# Substitutions in an antibody Fv directed at a mycobacterial polyketide cyclase

The target is a polyketide cyclase from an unclassified Mycobacterium.

Target sequence: MVEPVVVEHSRSMSVGVEDAFHGTLMMDVPAVFHRWYGPFPPIRQVLNEPNKWGTVGQTRTLKMAGGGSTLEELTKVDAPHCFAYHVGNIKGPLSLAASGIDGEFEFTPADTGTKTTWRWTVYPRSALTRPAVAMLGKAWHGWARQALDELSERLVH

Starting Fv, with each chain numbered sequentially: VH: QVQLVQSGGEVKKPGASVKVSCKASGYLDENLVISWVRQAPGQGLEWMGWILVLNGNTKYAQKVQGRVSMTIDTHTSTANMELRSLRSDDTAVYYCAKSHLILFRGKYYSTADVWGQGTTVTVSS VL: DVVMTQSPLSLPVTLGQPASISCRSSQSLAHPNLRSLLSWFQQRPGQSPRRLIYKVSKRDSGVPDRFSGSGSGTDFTLKISRVEAEDVGVYYCMQSAYLPLTFGGGTKVEIK

A model of the two together, with the target as the first chain:
């Protein structure tokens, strides 16, 4: 088995853990991910989302600029502490390098509100694609910072 | 955090049935798993099975398969375990415990985070 | 079924001294994506079990830092750096990597 690439980014949020958890889980995904960041496209649509998103096993489809798509499945929901999801059925350039992604958001109390940590575990298709996945992981940190900054603004407004 | 309060102790004769209730202090989140664990006098802990709040699906330990039924009443936020055809070696303290559900590639995982206070069931002739 | 073997079965300890409890599984608990699915529980006399440690080494909220867990694969250890009077009770490991969930036989910690 090829060793996965693990990346994470943390940001302070000016809300309590309950608001951070629920606001992140129920975020307006296209609004938060409306910009390019290097190889990371904006997310244009969310399709097939259940009316009450937040139960383990639920799925939704994300459509990106440039024609890519992914399927997200909730794998853990432990309110207000964390939730996790699997990104599969990857269509687009990433599908050549990676077979899947496990994502997780963690929410811990902090003096100024909540520390939100976003983590990806990226599974390369092979040892040959792992270096490309690792380079994508380096770029991921800037994308995650951009997204969590946007999310932070939306949590307080 | 959700707390679990169990029904009172019971004395039963061999061949009878017992139903142990486990009431949550708040709403039973669909993302929870309720496990049942028993402890015979002076013995260790034995997992009996679990039920997923999400859909009511159960898994039972082989030793009690066929004699046990686990249910959830979402209206009352109560999990119930019924053990039938009681034998003297069913004498034990019965615990309910909860934890969050993890789904990974079609398989479910959980642990036992919060425990009820226990319900003593004594089976004697 | 995965058999969990604890040692020692009885552990008399002097107050303020360290204690170490071993747990061995009959097969590897390593999960390629979920890490090792092993938990430790404390049962004080007359009480229900309380989870102390999950995923081998992660302490639950409110658990003193004198408790630590370590190990991998099939061999796991719970350590109490300085035993206090309140630590008396029976300690159990439990694996949650396979169904049925299975516990070790317990280790009784006593003050001598």
């Amino acid at each position: 088995m090829v060793e996965p690439v693990v990346v994470e980014h943390s940001r302070s949020m000016s809300v309590g853990v309950e608001d951070a958890f629920h606001g992140t889980l129920m975020m307006d995904v296209p609004a938060v991910f409306h910009r390019w960041y290097g190889p990371f496209p904006p997310i244009r649509q969310v399709l097939n989302e259940p009316n009450k998103w937040g139960t383990v096993g639920q799925t939704r489809t994300l459509k990106m600029a440039g024609g890519g798509s992914t399927l997200e499945e909730l794998t853990k929901v432990d309110a207000p502490h964390c939730f996790a999801y699997h990104v599969g059925n990857i269509k687009g350039p990433l599908s050549l390098a990676a077979s899947g992604i496990d994502g997780e958001f963690e929410f811990t109390p902090a003096d100024t509100g909540t520390k939100t940590t976003w983590r990806w575990t990226v599974y390369p298709r092979s040892a040959l694609t792992r270096p490309a996945v690792a380079m994508l992981g380096k770029a991921w940190h800037g994308w995650a910072r951009q997204a969590l900054d946007e999310l932070s603004e939306r949590l307080v407004h | 955090q959700v707390q679990l309060v169990q029904s009172g102790g019971e004395v039963k004769k061999p061949g009878a049935s017992v139903k142990v209730s486990c009431k949550a202090s708040g709403y039973l989140d669909e993302n929870l798993v309720i496990s049942w664990v028993r402890q015979a006098p002076g013995q260790g802990l034995e997992w009996m099975g679990w039920i997923l709040v999400l859909n009511g699906n159960t898994k039972y330990a082989q030793k009690v398969q066929g004699r046990v039924s686990m249910t959830i009443d979402t209206h009352t936020s109560t999990a119930n375990m019924e053990l039938r055809s009681l034998r003297s070696d069913d004498t034990a303290v019965y615990y309910c415990a909860k934890s969050h559900l993890i789904l990974f590639r079609g398989k479910y995982y959980s642990t036992a985070d919060v425990w009820g206070q226990g319900t003593t069931v004594t089976v004697s002739s | 079924d995965v058999v969990m073997t604890q040692s020692p079965l009885s552990l008399p300890v002097t107050l303020g001294q360290p204690a170490s409890i071993s747990c061995r599984s009959s097969q590897s608990l390593a999960h390629p994506n979920l890490r090792s699915l092993l938990s430790w529980f404390q049962q004080r006399p007359g009480q229900s079990p309380r989870r102390l440690i999950y995923k081998v080494s992660k302490r639950d909220s409110g658990v003193p830092d004198r408790f630590s867990g370590s190990g991998s694969g099939t061999d796991f250890t719970l350590k109490i750096s300085r035993v206090e009077a309140e630590d008396v009770g029976v300690y159990y490991c439990m694996q949650s990597a396979y169904l049925p969930l299975t516990f070790g036989g317990g280790t009784k910690v006593e003050i001598k």

All structures and binding effects described here are computed predictions, not laboratory measurements.

## The light CDR-L1 loop and heavy position 103

The first variant changes A to F at position 30 of the light chain, in CDR-L1, where the alanine has no lasting contact with the target. In this variant, predicted recognition of the target is poorer than in the starting design, which remains the baseline. The phenylalanine finds no partner either, so the contacts do not explain the loss.

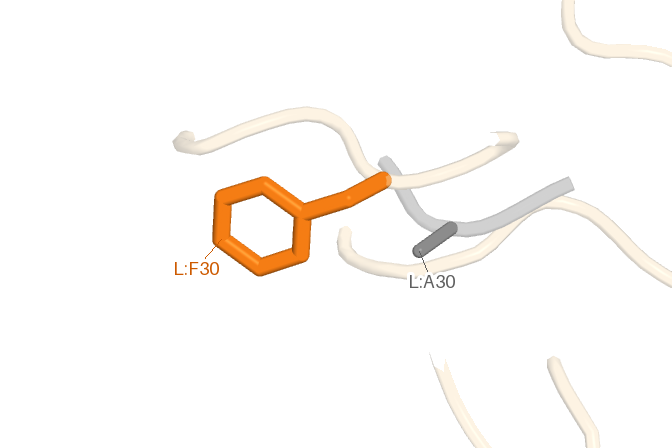
Light A to F at position 30, with no target residue near enough to draw; close-ups show the old side chain in gray, the new one in orange and target residues in blue. Throughout, dashed lines are the polar contacts of just the one model drawn; the text follows the consensus of the predictions, so the two can differ.

Light P32, in the same loop, rests against target M1. With P to I at position 32 in place, the target is predicted to be engaged better than by the baseline, and this variant becomes the new baseline. The isoleucine makes no persistent target contact in this model. Removing proline's constraint on the backbone may let the loop settle more favorably, although the contacts offer no direct explanation.

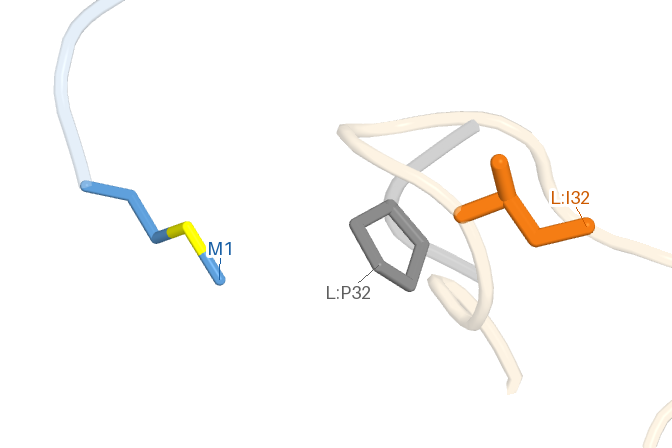
Light P to I at position 32, shown with target M1.

Two substitutions come together next: L to I at position 103 of the heavy chain and L to N at position 34 of the light chain. Heavy L103, in CDR-H3, packs against target V56, E73 and T75 and forms a main-chain hydrogen bond with T75, whereas light L34 has no regular partner on the target. The pair leaves the predicted hold on the target far looser than the baseline's and is discarded. No reliable bound arrangement emerges. Isoleucine branches closer to the backbone than leucine and might fit poorly against the target strand, but the light substitution could also be responsible.

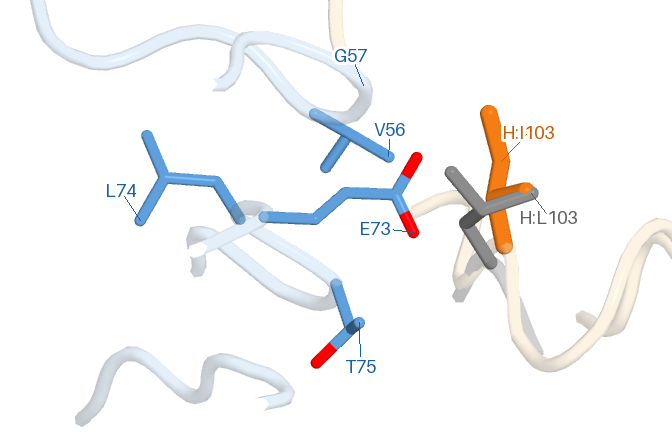
Heavy L to I at position 103, overlaid on the earlier pose, with target V56, E73 and T75.

## Heavy N31 and light N33

Heavy N31, in CDR-H1, hydrogen bonds to the backbone of target G54 and V56 and lies against V77. The mutant with N to E at position 31 is expected to bind much less avidly than the baseline and is not kept. The model cannot place it on the target with confidence. An asparagine amide can both donate and accept hydrogen bonds, while glutamate is longer, negatively charged and normally only an acceptor, so it probably cannot match this stretch of backbone.

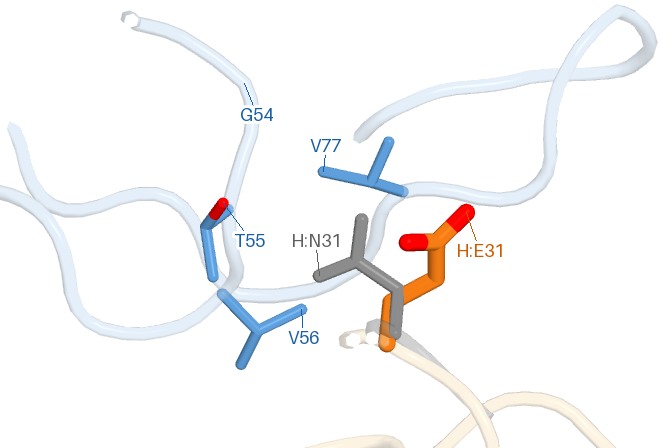
Heavy N to E at position 31, overlaid on the earlier pose, with target G54, T55, V56 and V77.

Light N33 lies against the ring of target Y123. Introduced into the baseline, N to G at position 33 produces essentially no net change in predicted binding, and the asparagine stays. Glycine, having no side chain, only grazes Y123. That so much can be removed without evident cost suggests that this contact contributes little.

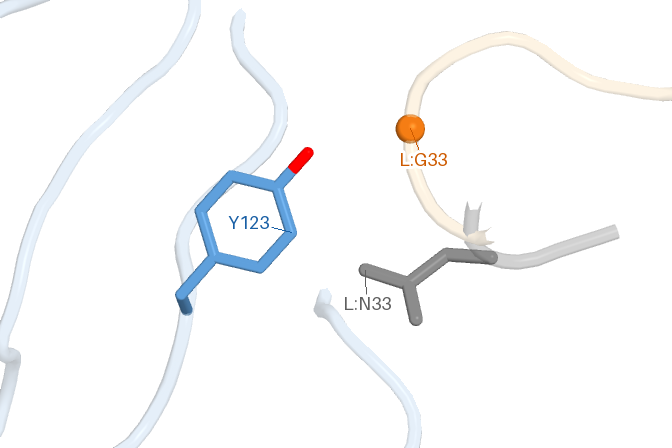
Light N to G at position 33, with the old binder overlaid on the new pose near target Y123.

Another variant changes N to L at position 31 of the heavy chain, again replacing the amide that bonds to the backbone of target G54 and V56. The computed effect on binding is strongly negative, and the baseline stands. Once more there is no dependable pose. Leucine is close to asparagine in size and shape, but its side chain forms no hydrogen bonds. Together with the glutamate result, this points to a need for a short, neutral polar group.

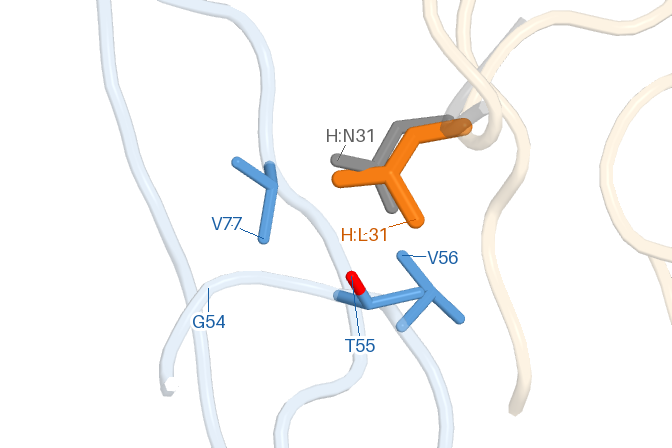
Heavy N to L at position 31, overlaid on the earlier pose, with target G54, T55, V56 and V77.

## The heavy CDR-H3 and CDR-H2 loops

Heavy H100, in CDR-H3, packs against target K76 and D78. In the variant with H to L at position 100, predicted recognition is far poorer than in the baseline, so the histidine is retained. The binder shifts on the target, the leucine has no stable contact, and light N33 loses its packing against target Y123. In this sequence background, the polar ring may help position the loop beside the charged target residues.

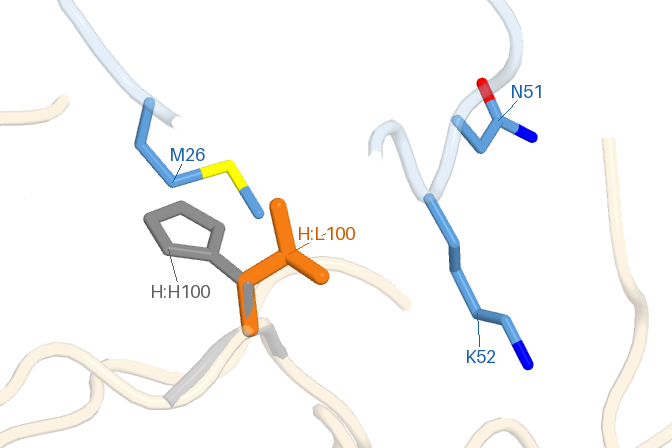
Heavy H to L at position 100, with the old binder overlaid on the new pose near target M26, N51 and K52.

The neighboring heavy L101 makes a hydrophobic contact with target V56. With L to F at position 101 in place, the target is predicted to be engaged far worse than by the baseline, and the substitution is dropped. No convincing complex is obtained. Both side chains are nonpolar, so shape is the likely difficulty: a broad, rigid ring may not fit where leucine does.

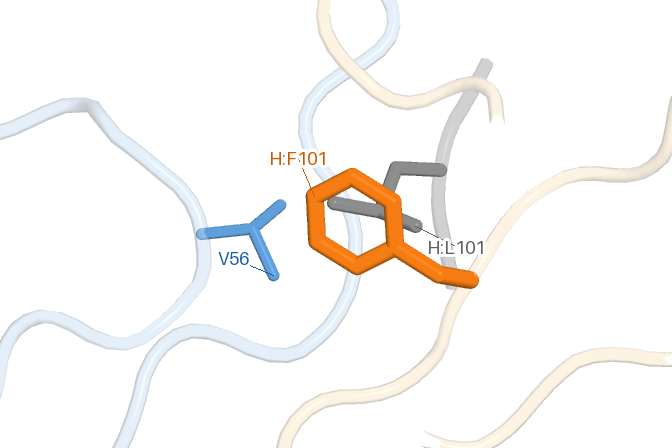
Heavy L to F at position 101, shown with target V56.

The next variant combines L to D at position 54 with L to F at position 103, both in the heavy chain. Heavy L54, in CDR-H2, rests on target T55, and heavy L103 covers target V56, E73 and T75 while bonding to the T75 backbone. The combination leaves the modelled hold much looser than the baseline's and is not carried forward. The binder adopts a different pose, in which heavy D54 forms a salt bridge with target K91 and the backbone of heavy F103 hydrogen bonds to target N89. These interactions apparently do not make up for the original ones, and neither substitution can be blamed alone.

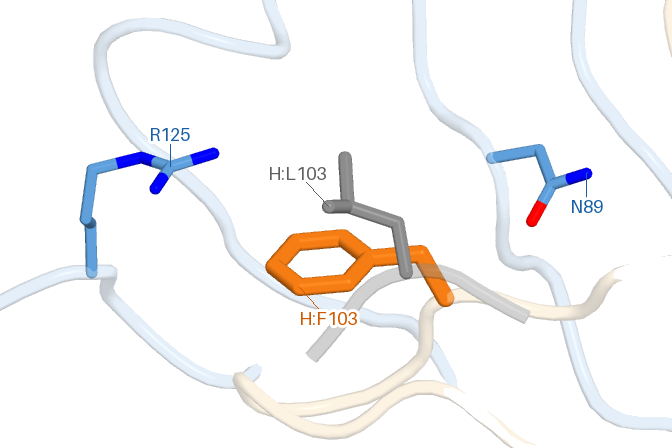
Heavy L to F at position 103, with the old binder overlaid on the new pose near target N89 and R125.

A single substitution, L to Q at position 54 of the heavy chain, also replaces the leucine that rests on target T55. This mutant should, by prediction, bind more avidly than the baseline, and it becomes the new baseline alongside the retained light I32. Glutamine preserves the packing on T55 and adds a hydrogen bond to the backbone of target V56. The likely advantage is that its methylene groups stand in for leucine while its neutral amide reaches a polar group that leucine cannot use.

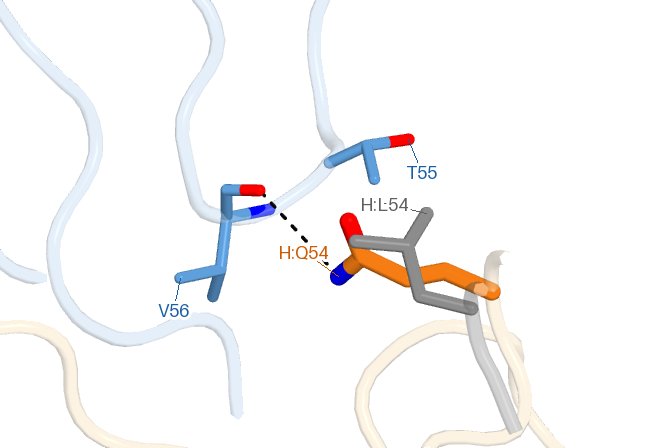
Heavy L to Q at position 54, shown with target T55 and V56.

## Contacts with Y123 and the E73 to D78 strand

In the current baseline, light N33 both packs against target Y123 and hydrogen bonds to it. Introduced here, N to A at position 33 produces no appreciable change in computed binding, and the baseline is unchanged. The alanine only brushes target D102 and Y123. As with glycine, the asparagine seems dispensable, perhaps because water can satisfy the same polar groups.

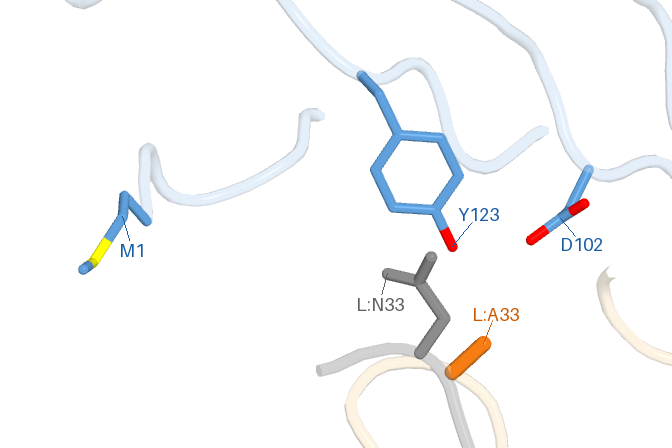
Light N to A at position 33, shown with target M1, D102 and Y123.

Heavy L103 packs against target V56 and E73 and has its main-chain bond to T75. The predicted effect of L to R at position 103 is negative, and leucine stays. Arginine keeps the main-chain bond and forms a salt bridge with E73, but the leucine's packing is lost. An exposed ion pair must compete with water, and this one probably returns less than the nonpolar contact it replaces.

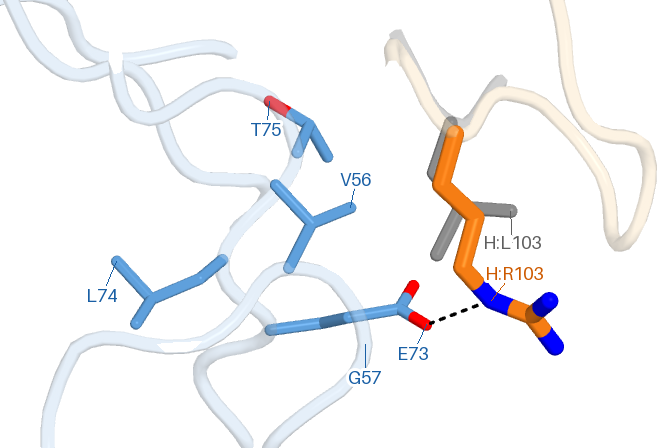
Heavy L to R at position 103, shown with target V56, E73 and T75.

Two earlier substitutions now appear together: H to L at position 100 of the heavy chain and N to G at position 33 of the light chain. In this baseline, heavy H100 rests on target K76, and light N33 has its packing and hydrogen bond with target Y123. In the double variant, predicted recognition is better, and both substitutions enter the baseline. Heavy L100 packs against target D78, while light G33 has no sustained target contact.

Separately, the leucine was strongly unfavorable in the predictions and the glycine neutral, but both were tested before heavy Q54 was present. The added hydrogen bond from Q54 may steady the pose enough to accommodate leucine, or glycine may give the binder room to adjust. The variants do not distinguish these possibilities, so the gain belongs to the pair in this background.

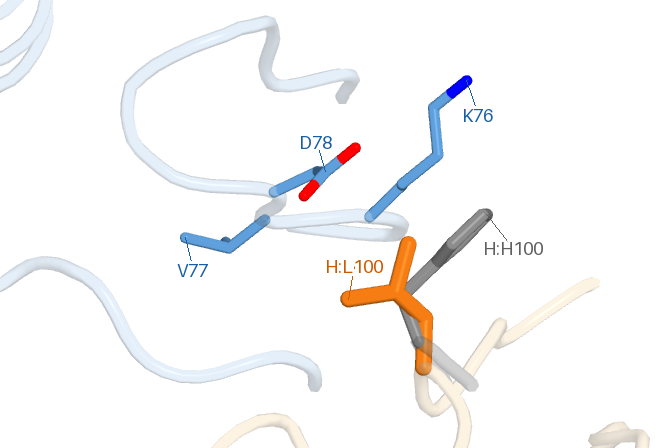
Heavy H to L at position 100, shown with target K76, V77 and D78.

## Neighboring positions in CDR-H3 and CDR-L1

Heavy S99, in CDR-H3, has no consistent contact with the target. With S to G at position 99 in place, the target is predicted to be engaged about as well as by the baseline, which keeps its serine. The glycine makes no contact either. Elsewhere, light K55 comes close to target K76, but this meeting of positive charges brings no evident net penalty.

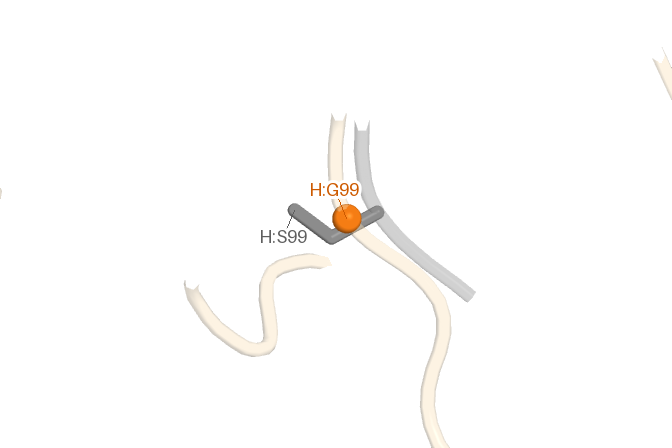
Heavy S to G at position 99, with no target residue near enough to draw.

Heavy F104 makes only glancing contact with target D102. The substitution F to H at position 104 leaves the predicted hold much as it was and is not adopted. The histidine forms no lasting interaction, even with an aspartate nearby, which suggests that neither ring contributes much to the interface.

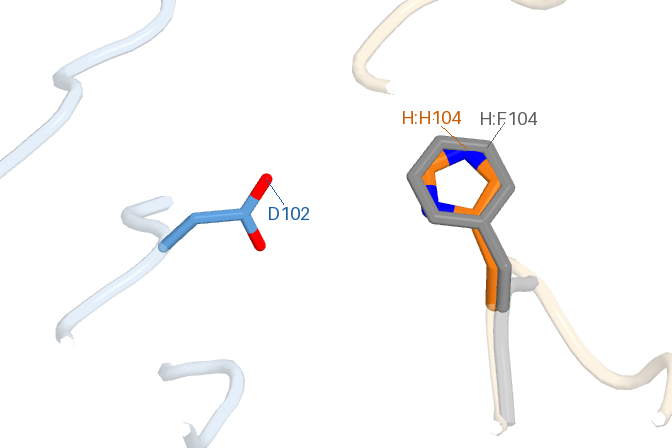
Heavy F to H at position 104, shown with target D102.

Light L34 does not regularly touch the target. The mutant with L to I at position 34 is expected to bind about as the baseline does, and leucine is retained. Isoleucine likewise makes no contact and preserves size and hydrophobicity. Its tolerance does not establish whether the polar asparagine tried earlier would be harmless alone.

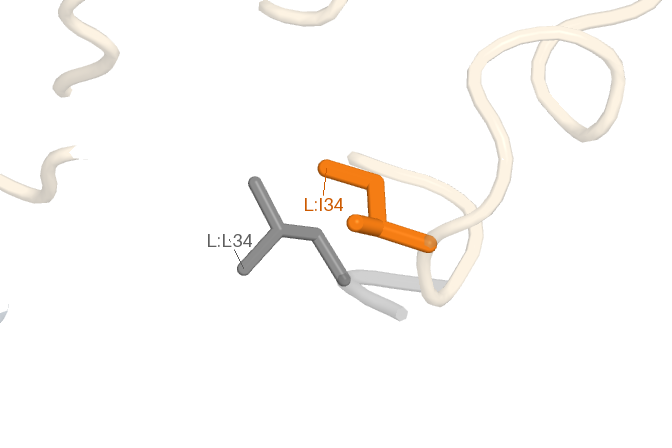
Light L to I at position 34, with no target residue near enough to draw.

## The assembled interface

The best design carries heavy L to Q at position 54 and H to L at position 100, with light P to I at position 32 and N to G at position 33. It is predicted to bind far better than the starting Fv, and its interface is modelled with confidence. In this complex, light I32 does pack against target M1.

Final Fv: VH: QVQLVQSGGEVKKPGASVKVSCKASGYLDENLVISWVRQAPGQGLEWMGWILVQNGNTKYAQKVQGRVSMTIDTHTSTANMELRSLRSDDTAVYYCAKSLLILFRGKYYSTADVWGQGTTVTVSS VL: DVVMTQSPLSLPVTLGQPASISCRSSQSLAHIGLRSLLSWFQQRPGQSPRRLIYKVSKRDSGVPDRFSGSGSGTDFTLKISRVEAEDVGVYYCMQSAYLPLTFGGGTKVEIK

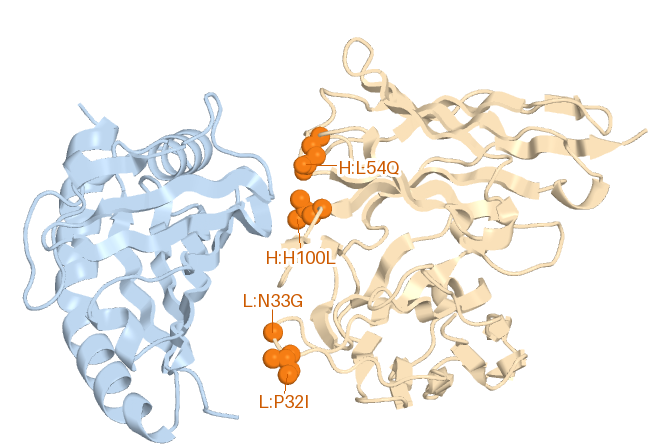
The whole final complex, with the target in pale blue, the binder in pale orange and the side chains that differ from the start as orange spheres.

The predictions favor a binder that grips the target loop from G54 to V56 with polar groups. Heavy E30 hydrogen bonds to target T55, while heavy N31 and Q54 bond to the loop's backbone. Neutral amides suit these last two positions: a short one at 31, where neither glutamate nor leucine substitutes, and a longer one at 54.

Beside these, the predictions favor aliphatic side chains along heavy CDR-H3. Heavy L101 and L103 cover target V56, with L103 also lying against E73 and T75 and bonding to the T75 backbone. Heavy I102 rests on target K76, and heavy L100 on D78, although that leucine is favored only in the company of heavy Q54 and light G33. On the light chain, isoleucine is preferred to proline at position 32, and position 33 can be small.

The changes to avoid are an aromatic ring at heavy 101 or light 30, trading the packing of heavy L103 for a salt bridge, and losing the amide of heavy N31.